Mutations in a nanobody designed against a human MAM domain

The starting design is a nanobody that sits across the strands and neighbouring loops of its target, a MAM domain of human MAM and LDL-receptor class A domain-containing protein 1.

Target sequence: QACGFEFDMCEWTSEASAGQISWMRTKAREIPAFESTPQQDQGGDDEGYYVWVGAKHGFTLNHLDSRAYLNSSVCHCLGKSCHLQFYYAMESSVLRVRLYNNKEEEIFWTYNISTHSQWVKADVLIPEDLKTFKIIFEGTLLSQRSFIALDHLWVYACGQ

Starting nanobody: QVQLVESGGGLVQAGGSLRLSCAASGRTSGIEQMAWFRRAPGKEREFVAAIDLRVGVTYYTDSVKGRFTISRDHAKNTVSLQMNSLRPEDTAVYYCAALFLNLETYEFEPSWGQGTRVTVSA

Co-folded model of the target and the binder:
């Protein structure tokens, strides 16, 4: 159901834009010590896992390679309403959630406010007329202390 | 189709300033970034500056940091490049670009303007 990343990436695939950064499944206790990086997963477990993209040593801001993409498999919306639910934590970064269906229509939500080491829940209502789509989490890092973490990704009422 | 119209180029003495503008029209809803590139005589086109249209994050090549400022006007998809402390090596044709994300390759694909000439005399 929800992907908690405890064993693998579930249906989610990490794509790197220019190879500088990428979303990585990582144990909370093993994340490099940025002051705001969550030291526990969403459920409060420091041995738990989440996916994370963060600035590494030597990171420089570049318009081509300061982004990372995390993609779902294709989702078929089975009911009147489909929801994307997830938890996020972030610092000095931008998270975009976009829906892609090959029809050149792009729908997205933007999150860009520091969470101060806390997990925040998001619930995104999928437009009723969008029945088949892929979800893309786009993370943009803005500084050498930037990160975005995601946990418990779930697309309610979505089939395969 | 997106159409890009640059303006503001010209001749200026070293140490002077110019402000370039680029207006995007037509199919603008998919533009991720607006950018400036330049081509000096005998050289390849090179990146100068870019701005993300949603959150306003800016990017600069090292040689222009602190001298050039990219900004967007609140009038839609219009961006400006303020060029201060100009040097003869800034002489080039400056091109506005609208950058679209290809969601199958995750690469940016540019649509180009016609360019505006900037000449910096000693």
């Amino acid at each position: 159901q929800a992907c908690g990343f405890e064993f693998d990436m579930c249906e989610w695939t990490s794509e790197a834009s220019a190879g500088q950064i990428s979303w990585m499944r990582t144990k909370a206790r093993e994340i490099p010590a940025f002051e705001s990086t969550p030291q526990q997963d969403q459920g409060g477990d420091d041995e738990g896992y989440y996916v994370w993209v963060g600035a590494k040593h030597g990171f420089t801001l570049n318009h081509l390679d300061s982004r990372a993409y995390l993609n779902s498999s294709v989702c078929h919306c089975l009911g009147k309403s489909c929801h994307l639910q997830f938890y996020y934590a972030m610092e000095s970064s931008v998270l975009r959630v976009r829906l892609y269906n090959n029809k050149e229509e792009e729908i997205f939500w933007t999150y860009n406010i520091s969470t101060h080491s806390q997990w925040v829940k998001a619930d995104v209502l999928i437009p009723e007329d969008l029945k088949t789509f892929k979800i893309i989490f786009e993370g943009t890092l803005l500084s050498q202390r930037s990160f975005i973490a995601l946990d418990h990704l779930w697309v309610y009422a979505c089939g395969q | 189709q997106v159409q890009l119209v640059e303006s503001g180029g010209g001749l200026v003495q070293a140490g002077g300033s110019l402000r370039l503008s680029c207006a995007a029209s037509g199919r603008t809803s998919g533009i991720e970034q607006m950018a400036w590139f330049r081509r000096a005589p005998g050289k390849e086109r090179e990146f100068v500056a870019a701005i993300d249209l949603r959150v306003g994050v800016t990017y600069y090549t090292d040689s222009v940091k602190g001298r050039f400022t990219i900004s967007r006007d609140h009038a839609k998809n219009t961006v400006s490049l303020q060029m201060n402390s100009l040097r003869p090596e800034d002489t080039a044709v400056y091109y506005c670009a609208a950058l679209f994300l290809n969601l199958e390759t995750y690469e940016f694909e540019p649509s180009w303007g016609q360019g505006t000439r900037v000449t910096v005399s000693a």

All structures and outcomes here are predictions, with no experimental measurements behind them. Numbering is sequential along each chain and follows no antibody scheme.

Binder Glu32 in CDR1 and Asp52 and Arg54 in CDR2 face a basic patch formed by target Arg67, Arg96 and Arg98. Binder Gln33, Phe47, Ala50 and Tyr59 gather around the target's loop residue His63. In CDR3, Leu103 rests on target Tyr100, while Leu101 and Tyr106 meet target Tyr69.

With Arg27His + Tyr59Ile in place, the binder is predicted to fall far short of the starting design. Arg27 in CDR1 only grazes target Glu104, whereas Tyr59 in CDR2 lies against target Leu61, Asn62 and His63. Losing that ring may be the greater cost, but the mutations are not separated and the variant cannot be placed reliably on the target.

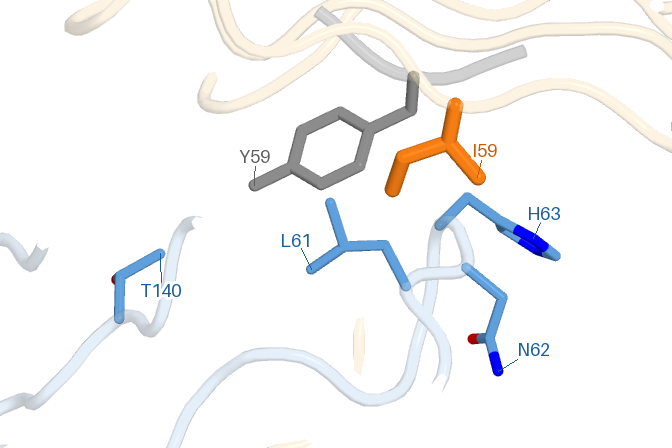
Tyr59Ile near target Leu61, Asn62 and His63, with the old side chain gray, the new one orange and target residues blue. The close-ups each come from a single predicted structure, whose polar contacts are dashed; only those that persist from model to model count as bonds in the text.

With Leu103Trp, predicted affinity rises. Leucine touches only target Tyr100, while the larger indole also reaches Arg98 and Ile136, and this wider coverage probably explains the gain. The variant becomes the running best.

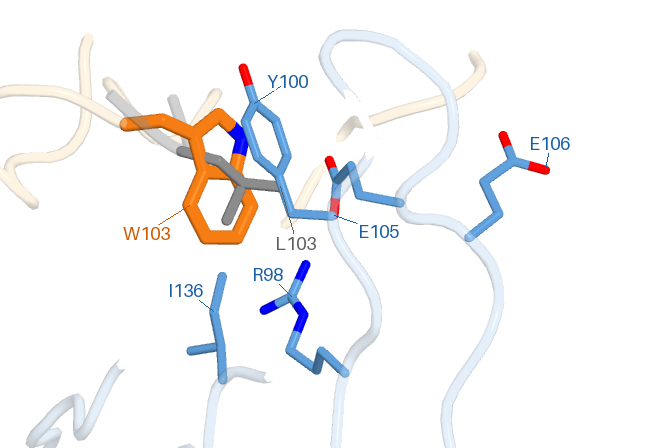
Leu103Trp beside target Arg98, Tyr100 and Ile136.

When Gln33Asn is put into the binder, modelled affinity falls sharply. Glutamine hydrogen-bonds to both the backbone and side chain of target His63. Asparagine carries the same amide on a shorter arm and may not reach, although no dependable structure is available to confirm this. Gln33 stays.

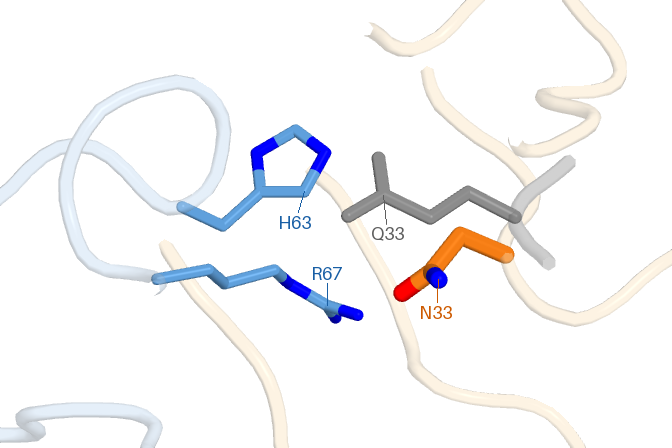
Gln33Asn with target His63 and Arg67.

With Gln33Met + Trp103Leu in place, the binder is predicted to underperform the running best. Methionine touches target His63 without glutamine's hydrogen bonds, and binder Phe47 and Ala50 lose contact with that histidine. Leucine keeps target Tyr100 and Ile136 but gives up Arg98. Either mutation could be responsible, and the pair is dropped.

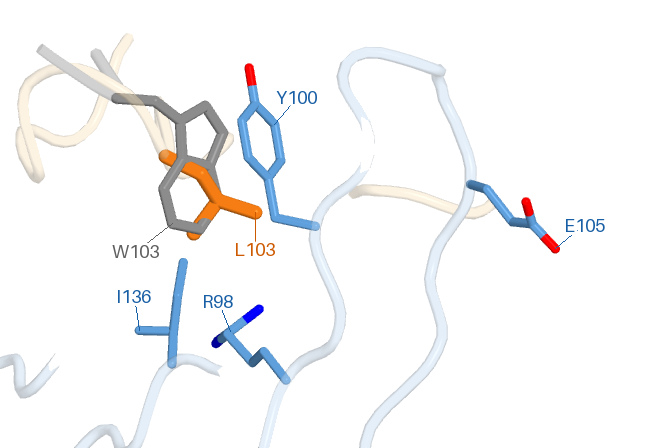
Trp103Leu with target Arg98, Tyr100 and Ile136.

With Arg54Asp, computed affinity rises. The binder's arginine holds a positive charge close to target Arg96 and Arg98. Aspartate keeps the packing against target Arg96 and Phe108, forms a salt bridge with Arg96 and hydrogen-bonds to Thr110. Turning repulsion into attraction apparently outweighs the loss of binder Gln33's hydrogen bonds and of the bridge from binder Glu32 to target Arg96. Asp54 joins Trp103 in the running best.

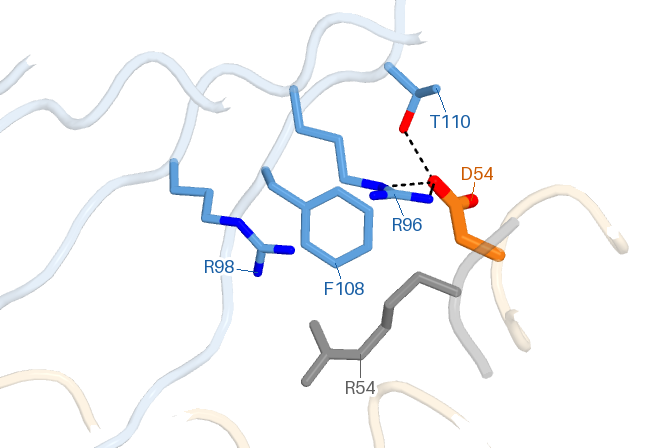
Arg54Asp among target Arg96, Arg98, Phe108 and Thr110.

When Gln33Glu is introduced, predicted affinity falls. Glutamine at this stage simply rests against target His63, and glutamate adds a hydrogen bond to it and a salt bridge to target Arg67. These gains do not explain the decline, though lost packing elsewhere, by binder Val55 on target Val94 and binder Tyr59 on target Asn62, may contribute. The running best is unchanged.

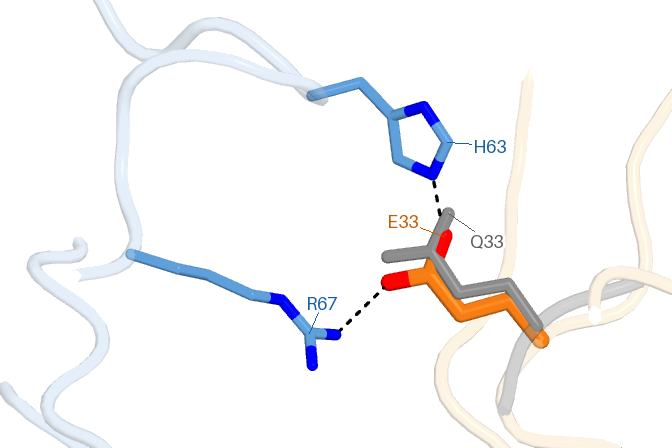
Gln33Glu beside target His63 and Arg67.

With Glu32Asp + Trp103Leu in place, the binder is expected to outperform the running best. Glu32 pairs with target Arg98 but lies near the target's acidic Glu106 and Glu138. The shorter aspartate bridges to both Arg67 and Arg98 and clears Glu106, while binder Asp52 regains its bridge to target Arg67. Leucine here touches the same target residues as tryptophan: Arg98, Tyr100 and Ile136. Better charge placement is a plausible cause, although Glu32Asp is not tested alone. Both mutations are carried forward alongside Asp54.

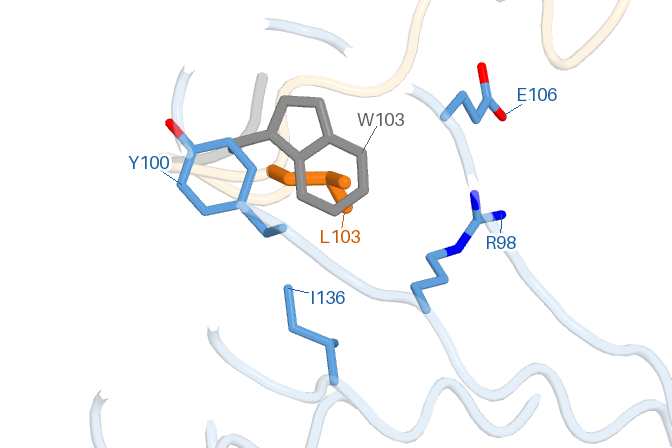
Trp103Leu near target Arg98, Tyr100, Glu106 and Ile136.

With Asp52Phe, modelled affinity falls. Salt bridges to target Arg67 and Arg96 give way to packing against Val94, Arg96 and Thr140. The nanobody shifts, separating its Asp32 from target Arg67 and its Gln33 from target His63. The ring seems a poor exchange for a charge between two arginines, and Asp52 is retained.

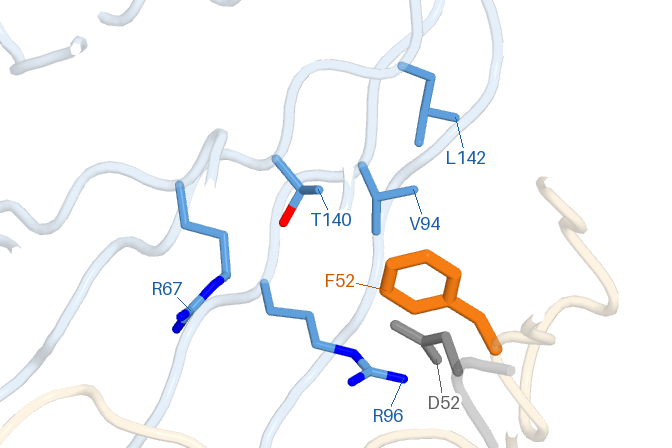
Asp52Phe among target Arg67, Val94, Arg96 and Thr140.

When Glu104Arg + Tyr106Phe is put into CDR3, predicted affinity roughly holds. Arginine still lies against target Tyr100 but lacks glutamate's hydrogen bond to it. Phenylalanine keeps tyrosine's packing against target Glu15, Tyr69 and Ile136, and touches Asn71 instead of hydrogen-bonding to it. Neither bond appears essential, unless the mutations offset each other. The pair is not adopted.

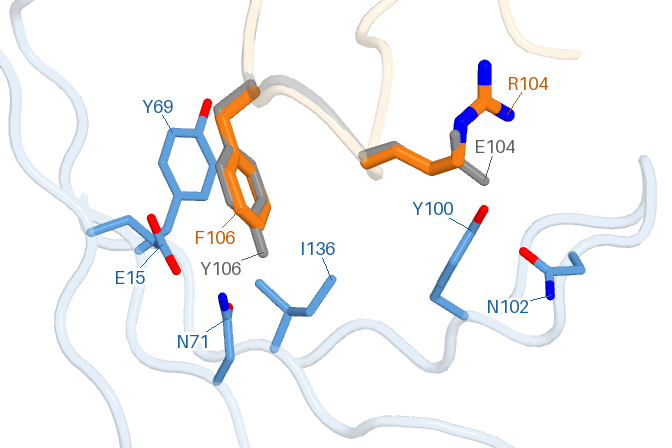
Glu104Arg + Tyr106Phe with target Glu15, Tyr69, Asn71, Tyr100 and Ile136.

With Asp32Trp in place, the binder is predicted to perform far below the running best. Tryptophan leans on target Arg67 but cannot replace aspartate's salt bridges to Arg67 and Arg98. Binder Asp52 also loses its bridge to Arg67, and binder Gln33 its hydrogen bond to the target His63 backbone. A bulky neutral residue here probably unsettles the surrounding polar network, and Asp32 stays.

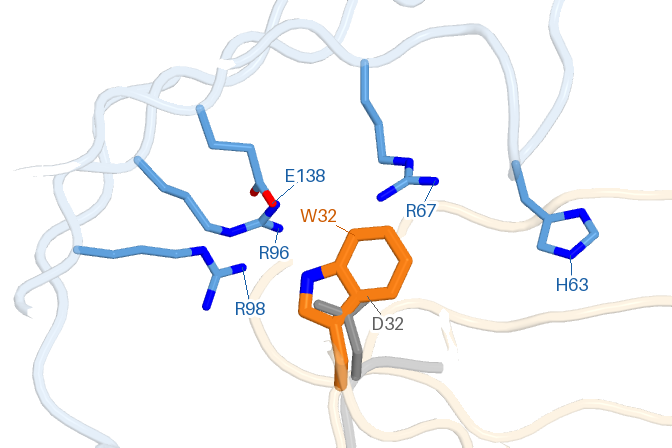
Asp32Trp near target His63, Arg67, Arg96, Arg98 and Glu138.

With Asp52Tyr, computed affinity falls, and the mutation is discarded. Tyrosine contacts target Val94 and Arg96 at the expense of both aspartate salt bridges. As with phenylalanine, the binder shifts and its Gln33 leaves target His63, suggesting that a hydroxyl on the ring does not make up for the missing charge.

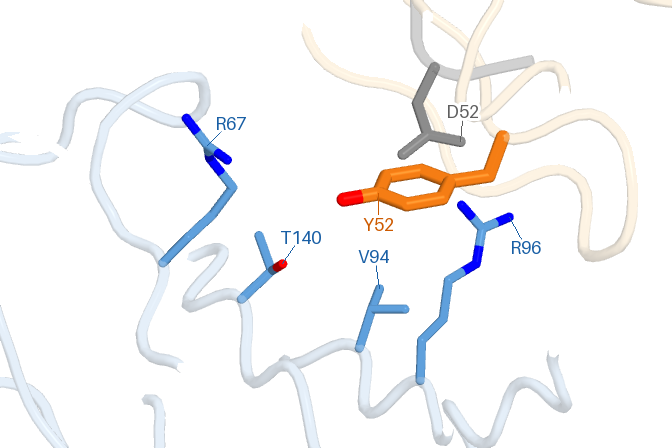
Asp52Tyr beside target Arg67, Val94, Arg96 and Thr140.

When Leu103Phe is introduced, modelled affinity stays about level. Phenylalanine covers target Arg98, Tyr100 and Ile136, just as leucine now does, so aromatic character alone seems to add little. The running best keeps Leu103.

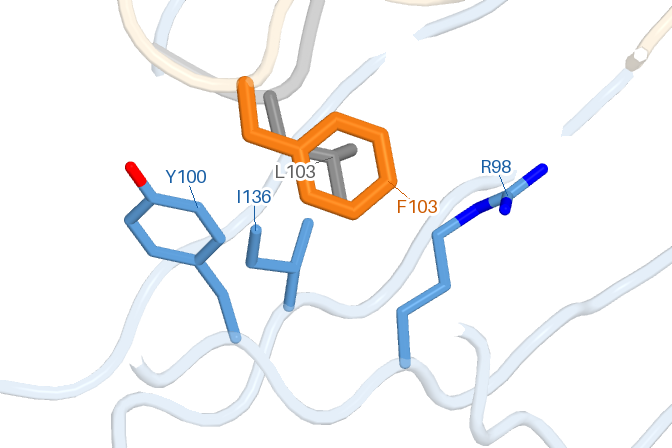
Leu103Phe with target Arg98, Tyr100 and Ile136.

With Leu103Ala in place, the binder is expected to underperform the running best. Alanine still touches target Tyr100 but no longer reaches Arg98 or Ile136. This supports the inference that position 103 needs enough bulk to span the patch, and leucine remains.

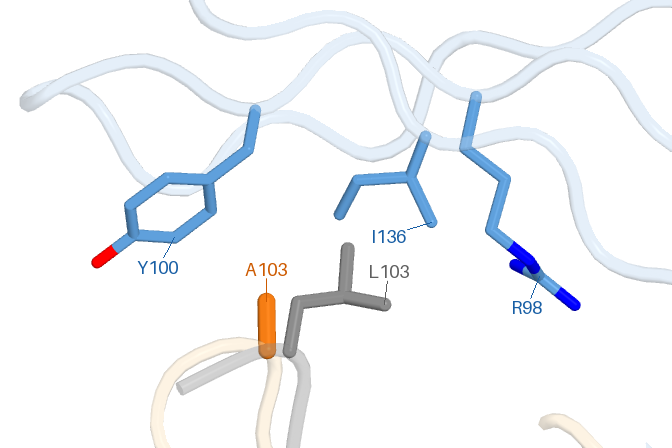
Leu103Ala near target Arg98, Tyr100 and Ile136.

With Tyr106Gln, predicted affinity stays about where it was. Glutamine preserves the contact with target Tyr69 and the hydrogen bond to Asn71, while giving up the ring's packing against Glu15 and Ile136. That extra packing appears dispensable, but the mutation brings no clear gain and is not kept.

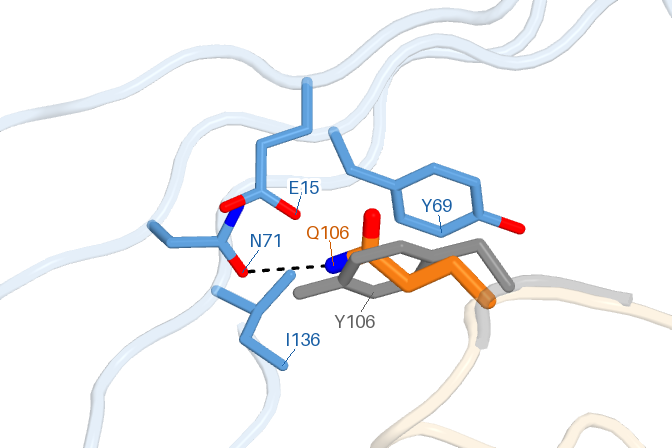
Tyr106Gln among target Glu15, Tyr69, Asn71 and Ile136.

When Asp52Glu is put into the binder, computed affinity essentially holds. The longer acid keeps the salt bridge to target Arg96 and loses the one to Arg67. Set against the aromatic substitutions, this suggests that a negative charge near Arg96 matters more than exact side-chain length. Asp52 remains in place.

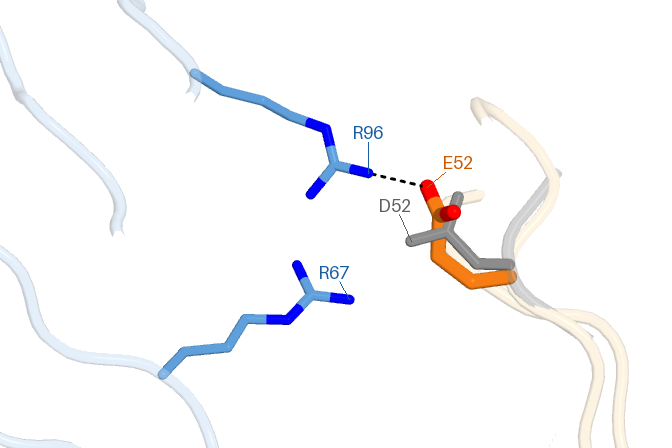
Asp52Glu with target Arg67 and Arg96.

The best design overall carries Glu32Asp + Arg54Asp, with position 103 back at its original leucine. It is predicted to bind far better than the starting design, and its interface is modelled with confidence.

Final nanobody: QVQLVESGGGLVQAGGSLRLSCAASGRTSGIDQMAWFRRAPGKEREFVAAIDLDVGVTYYTDSVKGRFTISRDHAKNTVSLQMNSLRPEDTAVYYCAALFLNLETYEFEPSWGQGTRVTVSA

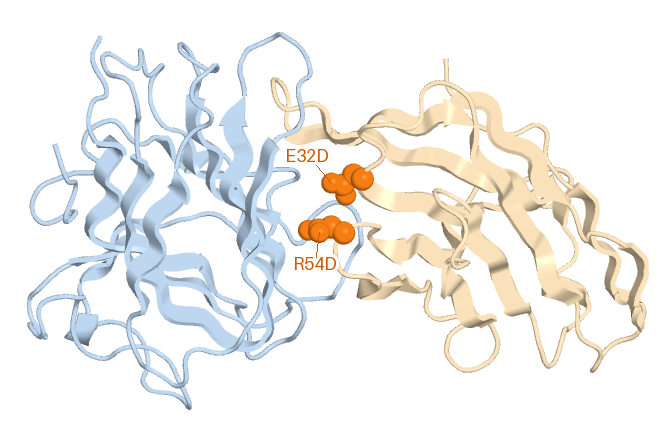
The final complex, with the target pale blue, the binder pale orange and the side chains of Glu32Asp + Arg54Asp as orange spheres.

The predictions favor a binder that meets target Arg67, Arg96 and Arg98 with acidic side chains at positions 32, 52 and 54. Aspartate serves at all three, and glutamate does about as well at 52. Beside target His63, they prefer glutamine at binder position 33 to asparagine or glutamate. Keeping binder Tyr59 against the same loop is prudent, though the evidence comes only from a double mutation.

In CDR3, the predictions favor a sizeable hydrophobic residue at 103 that spans target Arg98, Tyr100 and Ile136, as leucine, phenylalanine and tryptophan each can, while binder positions 104 and 106 appear more tolerant. They argue against bulky aromatics at binder positions 32 and 52, a positive charge at 54, and a side chain as small as alanine at 103.